# A nanobody against the epsilon subunit of DNA polymerase III

The surface this nanobody covers is a helix, acidic along one stretch and greasy toward its end, flanked by a short strand and loops bearing arginine and histidine. It belongs to the DNA polymerase III epsilon subunit from a bacterium of the Terrabacteria group.

Target: MTLSAGIAPGRRGGTGVIEQQVDAAWWRAVSWAREVCADPTAVYLDTETTGLGGDAEVVDIALVSADGRVLLDTLVRPQGPIPAAASRIHGIVAEDVRWAPGWDEVHAELCALLHGRAVVVYNADYDRRIVSQCCQRHRLADVAARWHCAMRQYAVFRGEGAGRRGHRWHRLEHAAVSFGAAPGGHRALGDALSCRAVVLGMAAAEA

Starting nanobody: DVQLQASGGGSVQAGGSLRLSCVASQNLLVFLAMGWYRQVPGSQRERVALIAGDRLFYAGSVEGRFTISRDNAKNSIYLQMNNLKPEDSAVYYCRALYGDSYWGQGTQVTVSS

Computed backbone of the complex, before any changes:
């Protein structure tokens, strides 16, 4: 057995309280990933946005099914501008979204696709917040789904301390590479696929 | 299992009209949204029209020319396509959404100049 990038290998050295605690947390992350992979209705979501602040909007969104099919892959026309700083990251400029659907149309499709599903996101708090901001701007109901964060679970899987509390977080591209998957691009679909690869990698891990 | 059967494609001169039909194997009210999508070779499927509850949405490129409609008694949705242009040539698919995505088989639309 070999973990591709984790620090909590199976039973190898001596035993101790610290090793048992790492193994237990590691198993909780693995068990979570296996539960997600066993759910044929789970989906993987990613977005690209106009920024990080309270006025940020979604400009690209993708959903990938449990078995890797693309359920949604669309640009989104924001109400506000796309700042150059955001465009430098994801490559999306105003001309690209000129004919794209607005959030109200994407929201209707998104709600229909997410009905009753677990939604897995790498850094779910971020994407969930921006999605909620778009809903509020358009006076639409928030998206009802069971949100899971693969980034938090991967941090537990890696087991690296982050000072007084919690585990170090890792960038999606690093997590994907740790399982031998290609890093995502700067677009939502590539990153949703990378998120799925991370969850599959954790689910396949053995002690 | 849900089955969707699309029909009504064909060849037409620019400026002409076609009507696509999609019949579902069950009552349409179980779906949260239904719509029409199209795909040209080498591209991703593009949403053309969507109906969700009482709301209708259209891609900007077809607004004013295409009309989606629903007949719940016949378990069918339709796409009326008027003033067709060569850039409307594509394979058209109907889709129904309820947590999962159900696709009809494609129907070819070819618009010649």
């Amino acid at each position: 057995m070999t973990l591709s990038a984790g620090i909590a290998p199976g039973r190898r050295g001596g035993t101790g309280v610290i090793e048992q605690q790492v193994d237990a947390a590691w198993w909780r992350a693995v068990s979570w990933a296996r539960e997600v992979c066993a759910d044929p209705t789970a989906v993987y979501l990613d977005t690209e946005t106009t920024g990080l602040g309270g006025d940020a909007e979604v400009v690209d969104i993708a959903l990938v099914s449990a078995d890797g099919r693309v359920l949604l892959d669309t640009l989104v026309r924001p109400q506000g501008p796309i700042p150059a700083a955001a465009s430098r990251i994801h490559g999306i400029v105003a001309e690209d979204v000129r004919w794209a659907p607005g959030w109200d149309e994407v929201h209707a499709e998104l709600c229909a696709l997410l009905h009753g599903r677990a939604v897995v996101v790498y850094n779910a708090d971020y994407d969930r917040r921006i999605v909620s901001q778009c809903c509020q701007r358009h006076r639409l109901a928030d998206v009802a789904a069971r949100w899971h964060c693969a980034m938090r679970q991967y941090a537990v899987f890696r087991g690296e301390g982050a000072g007084r509390r919690g585990h170090r977080w890792h960038r999606l591209e690093h997590a994907a590479v740790s399982f031998g998957a290609a890093p995502g691009g700067h677009r939502a679909l590539g990153d949703a696929l990378s998120c799925r690869a991370v969850v599959l990698g954790m689910a396949a891990a053995e002690a | 299992d849900v089955q969707l059967q699309a029909s009504g494609g064909g060849s037409v001169q620019a400026g002409g009209s076609l009507r696509l039909s999609c019949v579902a194997s069950q009552n349409l009210l179980v779906f949260l949204a239904m719509g029409w999508y199209r795909q040209v070779p080498g591209s991703q499927r593009e949403r053309v029209a969507l109906i969700a509850g009482d709301r209708l949405f259209y891609a900007g490129s077809v607004e004013g020319r295409f009309t989606i409609s629903r007949d719940n008694a016949k378990n069918s949705i339709y796409l009326q396509m008027n003033n067709l242009k060569p850039e409307d040539s594509a394979v058209y698919y109907c889709r129904a959404l309820y947590g999962d995505s159900y696709w009809g088989q494609g129907t070819q639309v070819t618009v010649s100049s």

All structures and binding effects here are computed predictions, and none is measured. Numbering runs sequentially along each chain, not by an antibody scheme.

At the start, the binder's framework residues Y37 and R47 meet the helix's glutamates, R95 pairs with target E109, and all three CDR loops touch the target. Each candidate is built on the best design so far and compared with it.

## The loops around the helix

Where does L32Y, in CDR1, land relative to the starting design?

Prediction: below it. The binder's L32 rests against target A112 and H115, where the helix gives way to a loop. With tyrosine, the model cannot place the binder reliably, perhaps because the ring is too bulky for this spot.

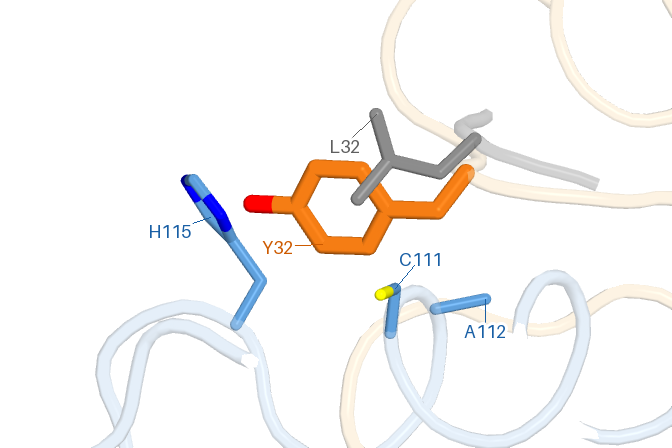
L32Y beside target C111, A112 and H115, with the old side chain gray, the new one orange and target residues blue. These views use one predicted model apiece and draw its polar contacts as dashes; the discussion ignores those that don't recur across predictions.

L32I+A52Y+L97N+D100E: keep or toss?

Prediction: toss; binding worsens. No dependable pose emerges. In CDR3, L97 had covered target E109, A112 and L113, and D100 had formed a salt bridge with target R69. A polar asparagine may suit that largely greasy patch poorly, but the swaps at L32 and at A52, which grazes target A108 from CDR2, could also be responsible.

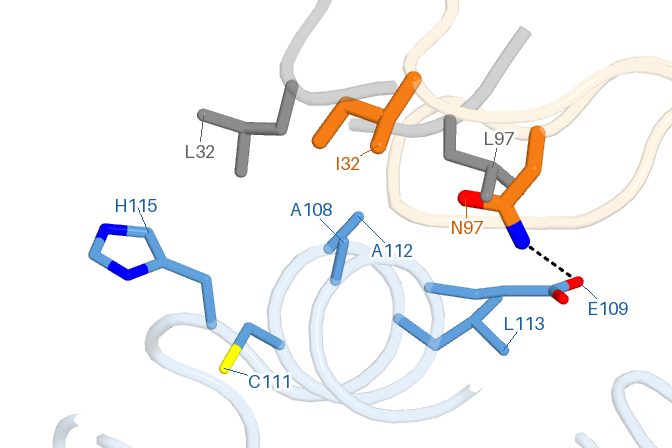
L97N and L32I near target E109, A112, L113 and H115.

So if I introduce Y58V+L97H+Y98W+D100S, does binding go down?

Prediction: yes, it drops. The binder's Y58, in CDR2, only brushes target E105, whereas Y98, in CDR3, lies against target H115 and hydrogen-bonds to it. Serine also removes the charge that paired with target R69. The variant's placement is uncertain, and no single swap can be blamed.

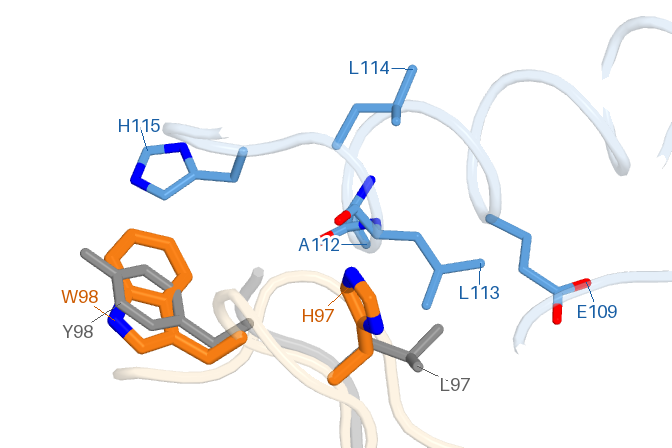
L97H and Y98W, overlaid on the earlier pose, near target E109, A112, L113 and H115.

If you tried L32E+F57K+Y58G+D100Y, what would you anticipate for binding?

Prediction: a decline. The ring of F57, in CDR2, had lain across target D104, E105 and A108. Lysine might seem a natural partner for those acids, but it gives up a flat surface, while L32 and D100 change character too. The model finds no convincing arrangement, so the starting design stays.

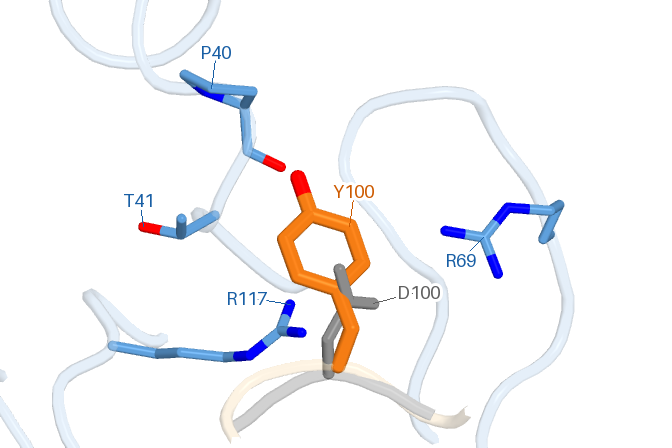
D100Y, overlaid on the earlier pose, near target R69 and R117.

## CDR3 and the end of the helix

Where does Y98I land relative to the best design so far?

Prediction: about on par. Isoleucine gives up the hydrogen bond to target H115 and only skims that residue and A112. The tyrosine's interactions therefore seem dispensable here, though without a gain the swap is not carried forward.

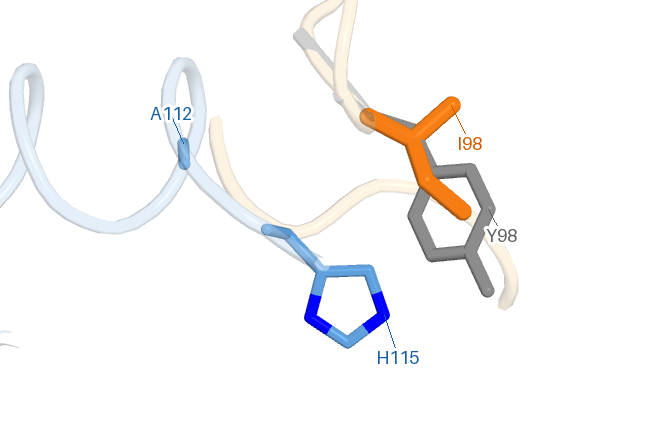
Y98I beside target A112 and H115.

G99L: keep or toss?

Prediction: keep; binding improves. The binder's G99 uses its backbone to hydrogen-bond with the backbone of target A112 and with R117. Leucine preserves both bonds and adds a side chain against target H115 and R117. That extra surface plausibly outweighs what is lost: the salt bridge from binder R47 to E109, F57's contact with A108 and Y98's hydrogen bond to H115. This becomes the best design so far.

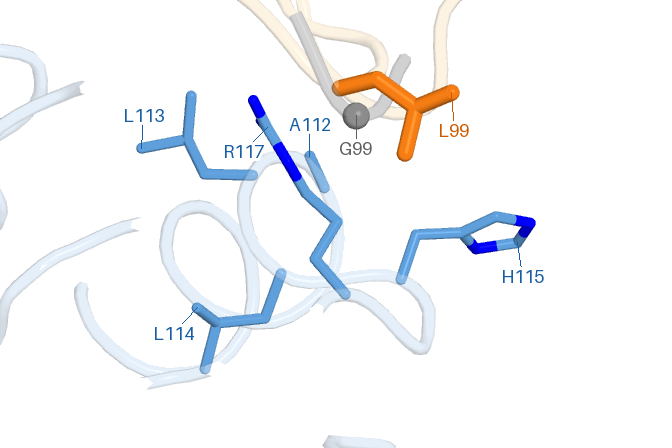
G99L beside target A112, H115 and R117.

So if I introduce R55M+F57H+L99D+D100Y, does binding go down?

Prediction: yes, it drops sharply. The binder no longer settles into a trustworthy pose. Aspartate at 99 could in principle pair with target R117, but it replaces leucine's nonpolar contact, and D100's charge disappears. CDR2 also loses F57's phenyl ring and R55, which lightly touches target D104, H107, A108 and L140. The causes cannot be separated.

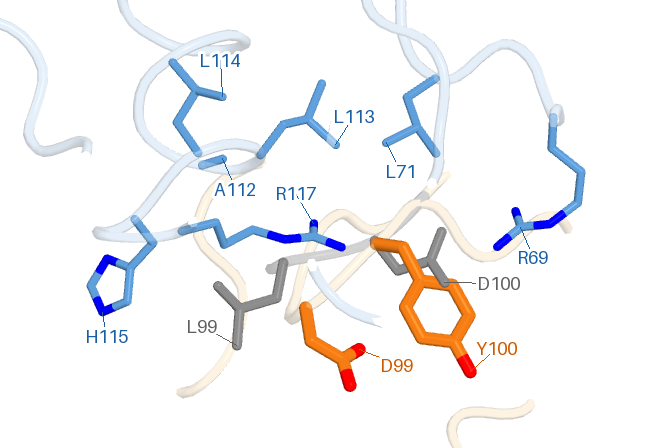
L99D and D100Y, overlaid on the earlier pose, near target R69, H115 and R117.

What would you anticipate from L28I+V30S+Y98N+L99G?

Prediction: a steep decline in binding. CDR1 positions 28 and 30 make no lasting target contact before or after. Glycine keeps the backbone bonds but surrenders leucine's contacts, and N98 only grazes target A112 and H115. Binder D100 switches from target R69 to R117, while R47 regains E109 and leaves P101. Thinner coverage of H115 may contribute to the fall.

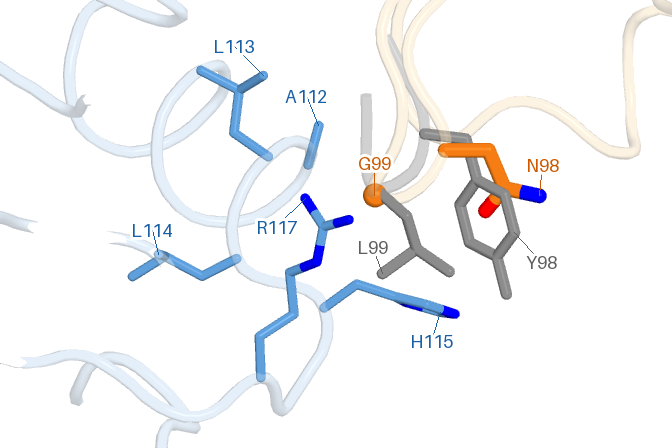
L99G and Y98N near target A112, H115 and R117.

Where does D100F land relative to the best design so far?

Prediction: far below it. This swap isolates position 100, trading the salt bridge with target R69 for an uncharged ring, and the pose becomes unreliable. With target R69 and R117 both nearby, the likely reading is that this site favors a small acidic side chain.

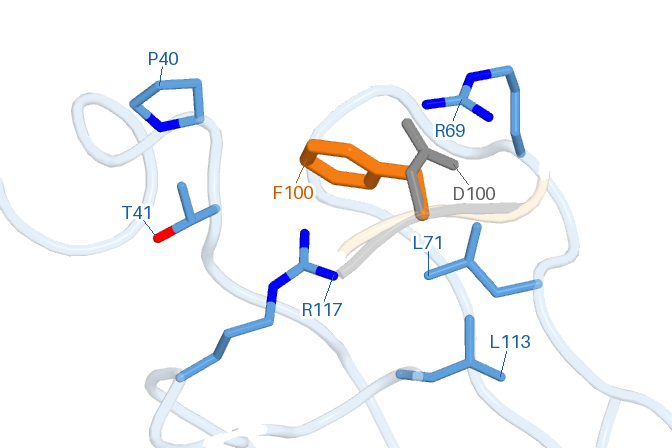
D100F, overlaid on the earlier pose, near target R69, L71, L113 and R117.

L29S+L32K+Y98N+L99G: keep or toss?

Prediction: toss; binding worsens. Position 29, in CDR1, has no steady contact, and K32 still lies against target A112 and H115. Binder D100 now reaches both R69 and R117, and R47 regains E109, yet these extra salt bridges bring no net gain. Again, N98 and G99 leave H115 less covered, a possible cause that neither candidate isolates.

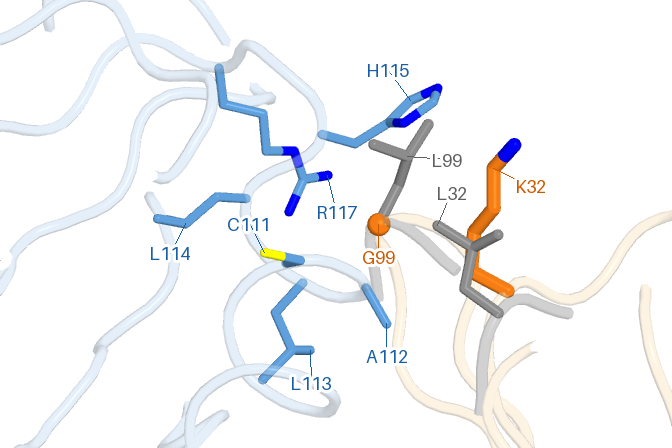
L99G and L32K near target A112, H115 and R117.

So if I introduce L29P+L32Q+L97I+L99G, does binding go down?

Prediction: no, it goes up. Binder Q32 touches target A112 but leaves H115, and I97 keeps A112 and L113 but leaves E109. P29 makes no steady contact, though proline could stiffen CDR1. Elsewhere, Y98 regains its hydrogen bond to H115, F57 returns to A108, and R47 bonds to the backbone of target W99, while Y37 loses its bond to E109.

These exchanges do not single out a cause, but they show that leucine at 99 is not essential. All four swaps are carried forward.

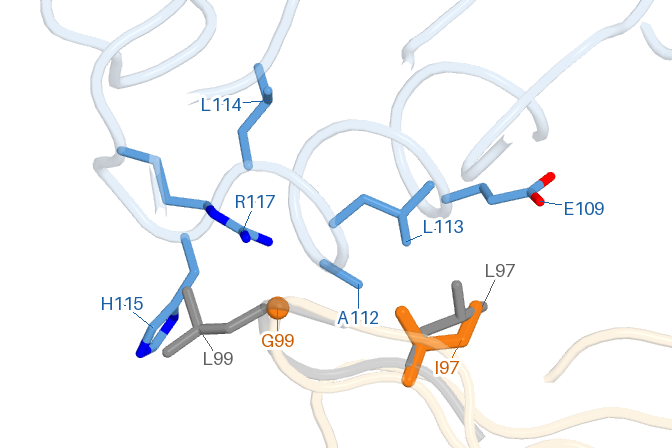
L99G and L97I near target A112, L113, H115 and R117.

## CDR2, the acidic stretch and the neighboring strand

If you tried F57H, what would you anticipate for binding?

Prediction: a large decline. Phenylalanine covers target D104, E105 and A108, and with histidine the model cannot position the binder with any certainty. The smaller, more polar ring probably makes a poorer lid for the nonpolar parts of these residues.

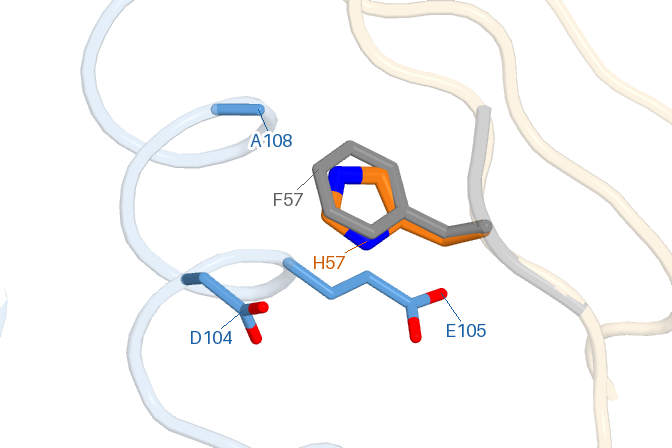
F57H, overlaid on the earlier pose, beside target D104, E105 and A108.

Where does S101N, in CDR3, land relative to the best design so far?

Prediction: far above it. Serine merely brushes target L113, whereas the longer asparagine hydrogen-bonds to the backbone of target L71, in the strand. Binder I97 also regains E109, although Y98 loses its hydrogen bond to H115. A compact amide reaching an exposed backbone group plausibly anchors CDR3, and the swap is carried forward.

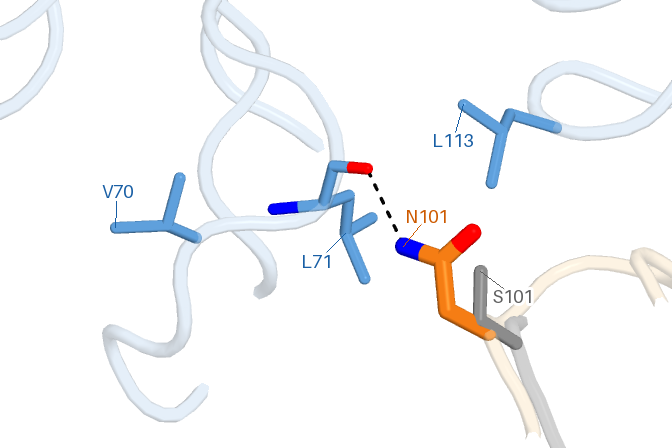
S101N beside target V70, L71 and L113.

R55V: keep or toss?

Prediction: toss; binding worsens greatly. The binder's R55 has only glancing contact with target D104, H107, A108 and L140, yet valine leaves the pose in doubt. Such light contacts do not explain so large a loss. Arginine may offer longer-range attraction to the acidic stretch, or help shape CDR2.

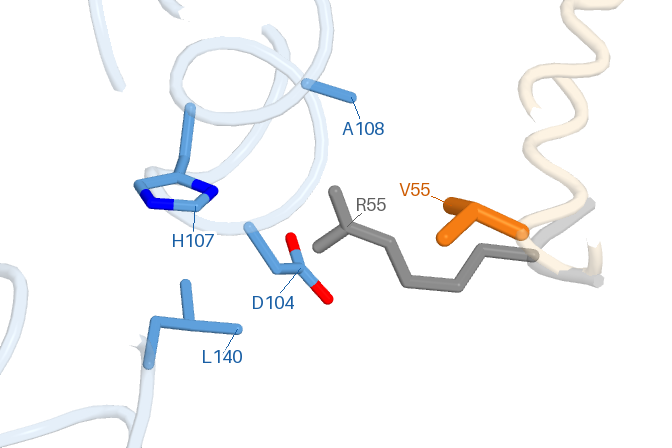
R55V, overlaid on the earlier pose, near target D104, H107, A108 and L140.

So if I introduce N101Y, does binding go down?

Prediction: yes, it drops sharply. Tyrosine retains a hydrogen bond to the backbone of target L71, presses against L71 and L113, and bonds to E109. Binder R55 gains hydrogen bonds to H107 and the D104 backbone, while R47 loses contact with P101. The contacts look richer and do not account for the outcome, though fitting in the large ring may carry a cost.

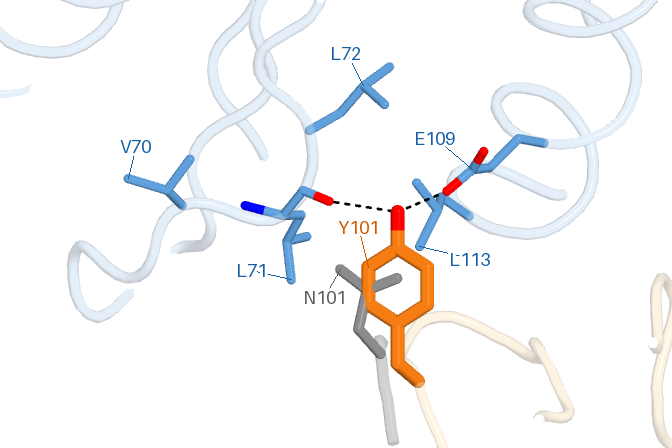
N101Y beside target L71, E109 and L113.

What would you anticipate from F57H now that N101 is present?

Prediction: a large decline in binding. This time the binder can be placed, but its pose shifts. Histidine keeps contact with target E105 and loses D104, again suggesting that phenylalanine fits this part of the helix better.

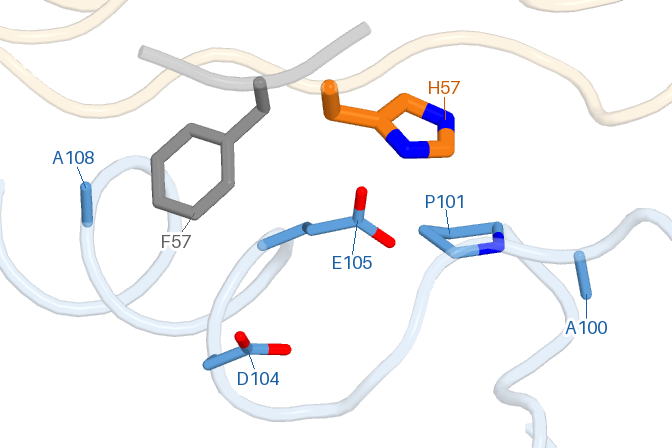
F57H near target P101, D104, E105 and A108.

## What this surface favors

The best design overall carries L29P+L32Q+L97I+S101N, with position 99 back at glycine. It is predicted to bind far better than the start, and its modelled interface is confident.

Final nanobody: DVQLQASGGGSVQAGGSLRLSCVASQNLPVFQAMGWYRQVPGSQRERVALIAGDRLFYAGSVEGRFTISRDNAKNSIYLQMNNLKPEDSAVYYCRAIYGDNYWGQGTQVTVSS

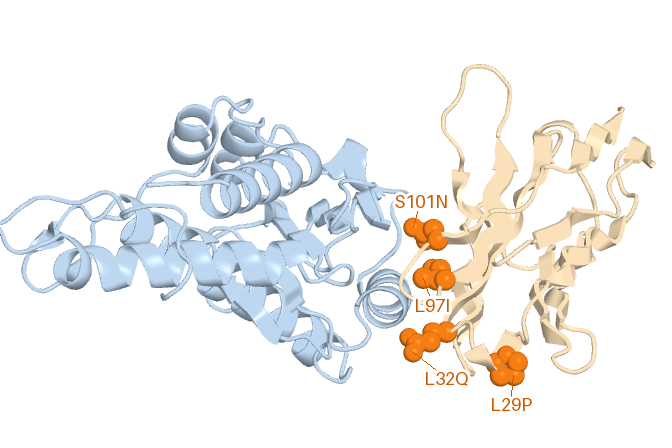
The whole final complex, with the target pale blue, the binder pale orange and side chains that differ from the start as orange spheres.

Along the acidic stretch of the helix, the predictions favor binder arginines at 47 and 95, paired with target E105 and E109, although R47 also sits near the like charge of target R77. In CDR2 they favor phenylalanine at 57 over D104 and E105, and arginine at 55 despite its light contact.

Toward the helix's end, they favor an aliphatic residue at 97 against A112 and L113, and accommodate Q32, which hydrogen-bonds to the A112 backbone. Position 98 tolerates tyrosine or isoleucine. Position 99 supplies backbone bonds to A112 and R117 as either glycine or leucine. Beside the strand, the clearest preferences are aspartate at 100, facing R69, and asparagine at 101, reaching the L71 backbone.

The predictions disfavor tyrosine at 32 or 101, histidine at 57, valine at 55 and an aromatic ring at 100. Additional contacts alone are no guarantee of better modelled binding on this surface.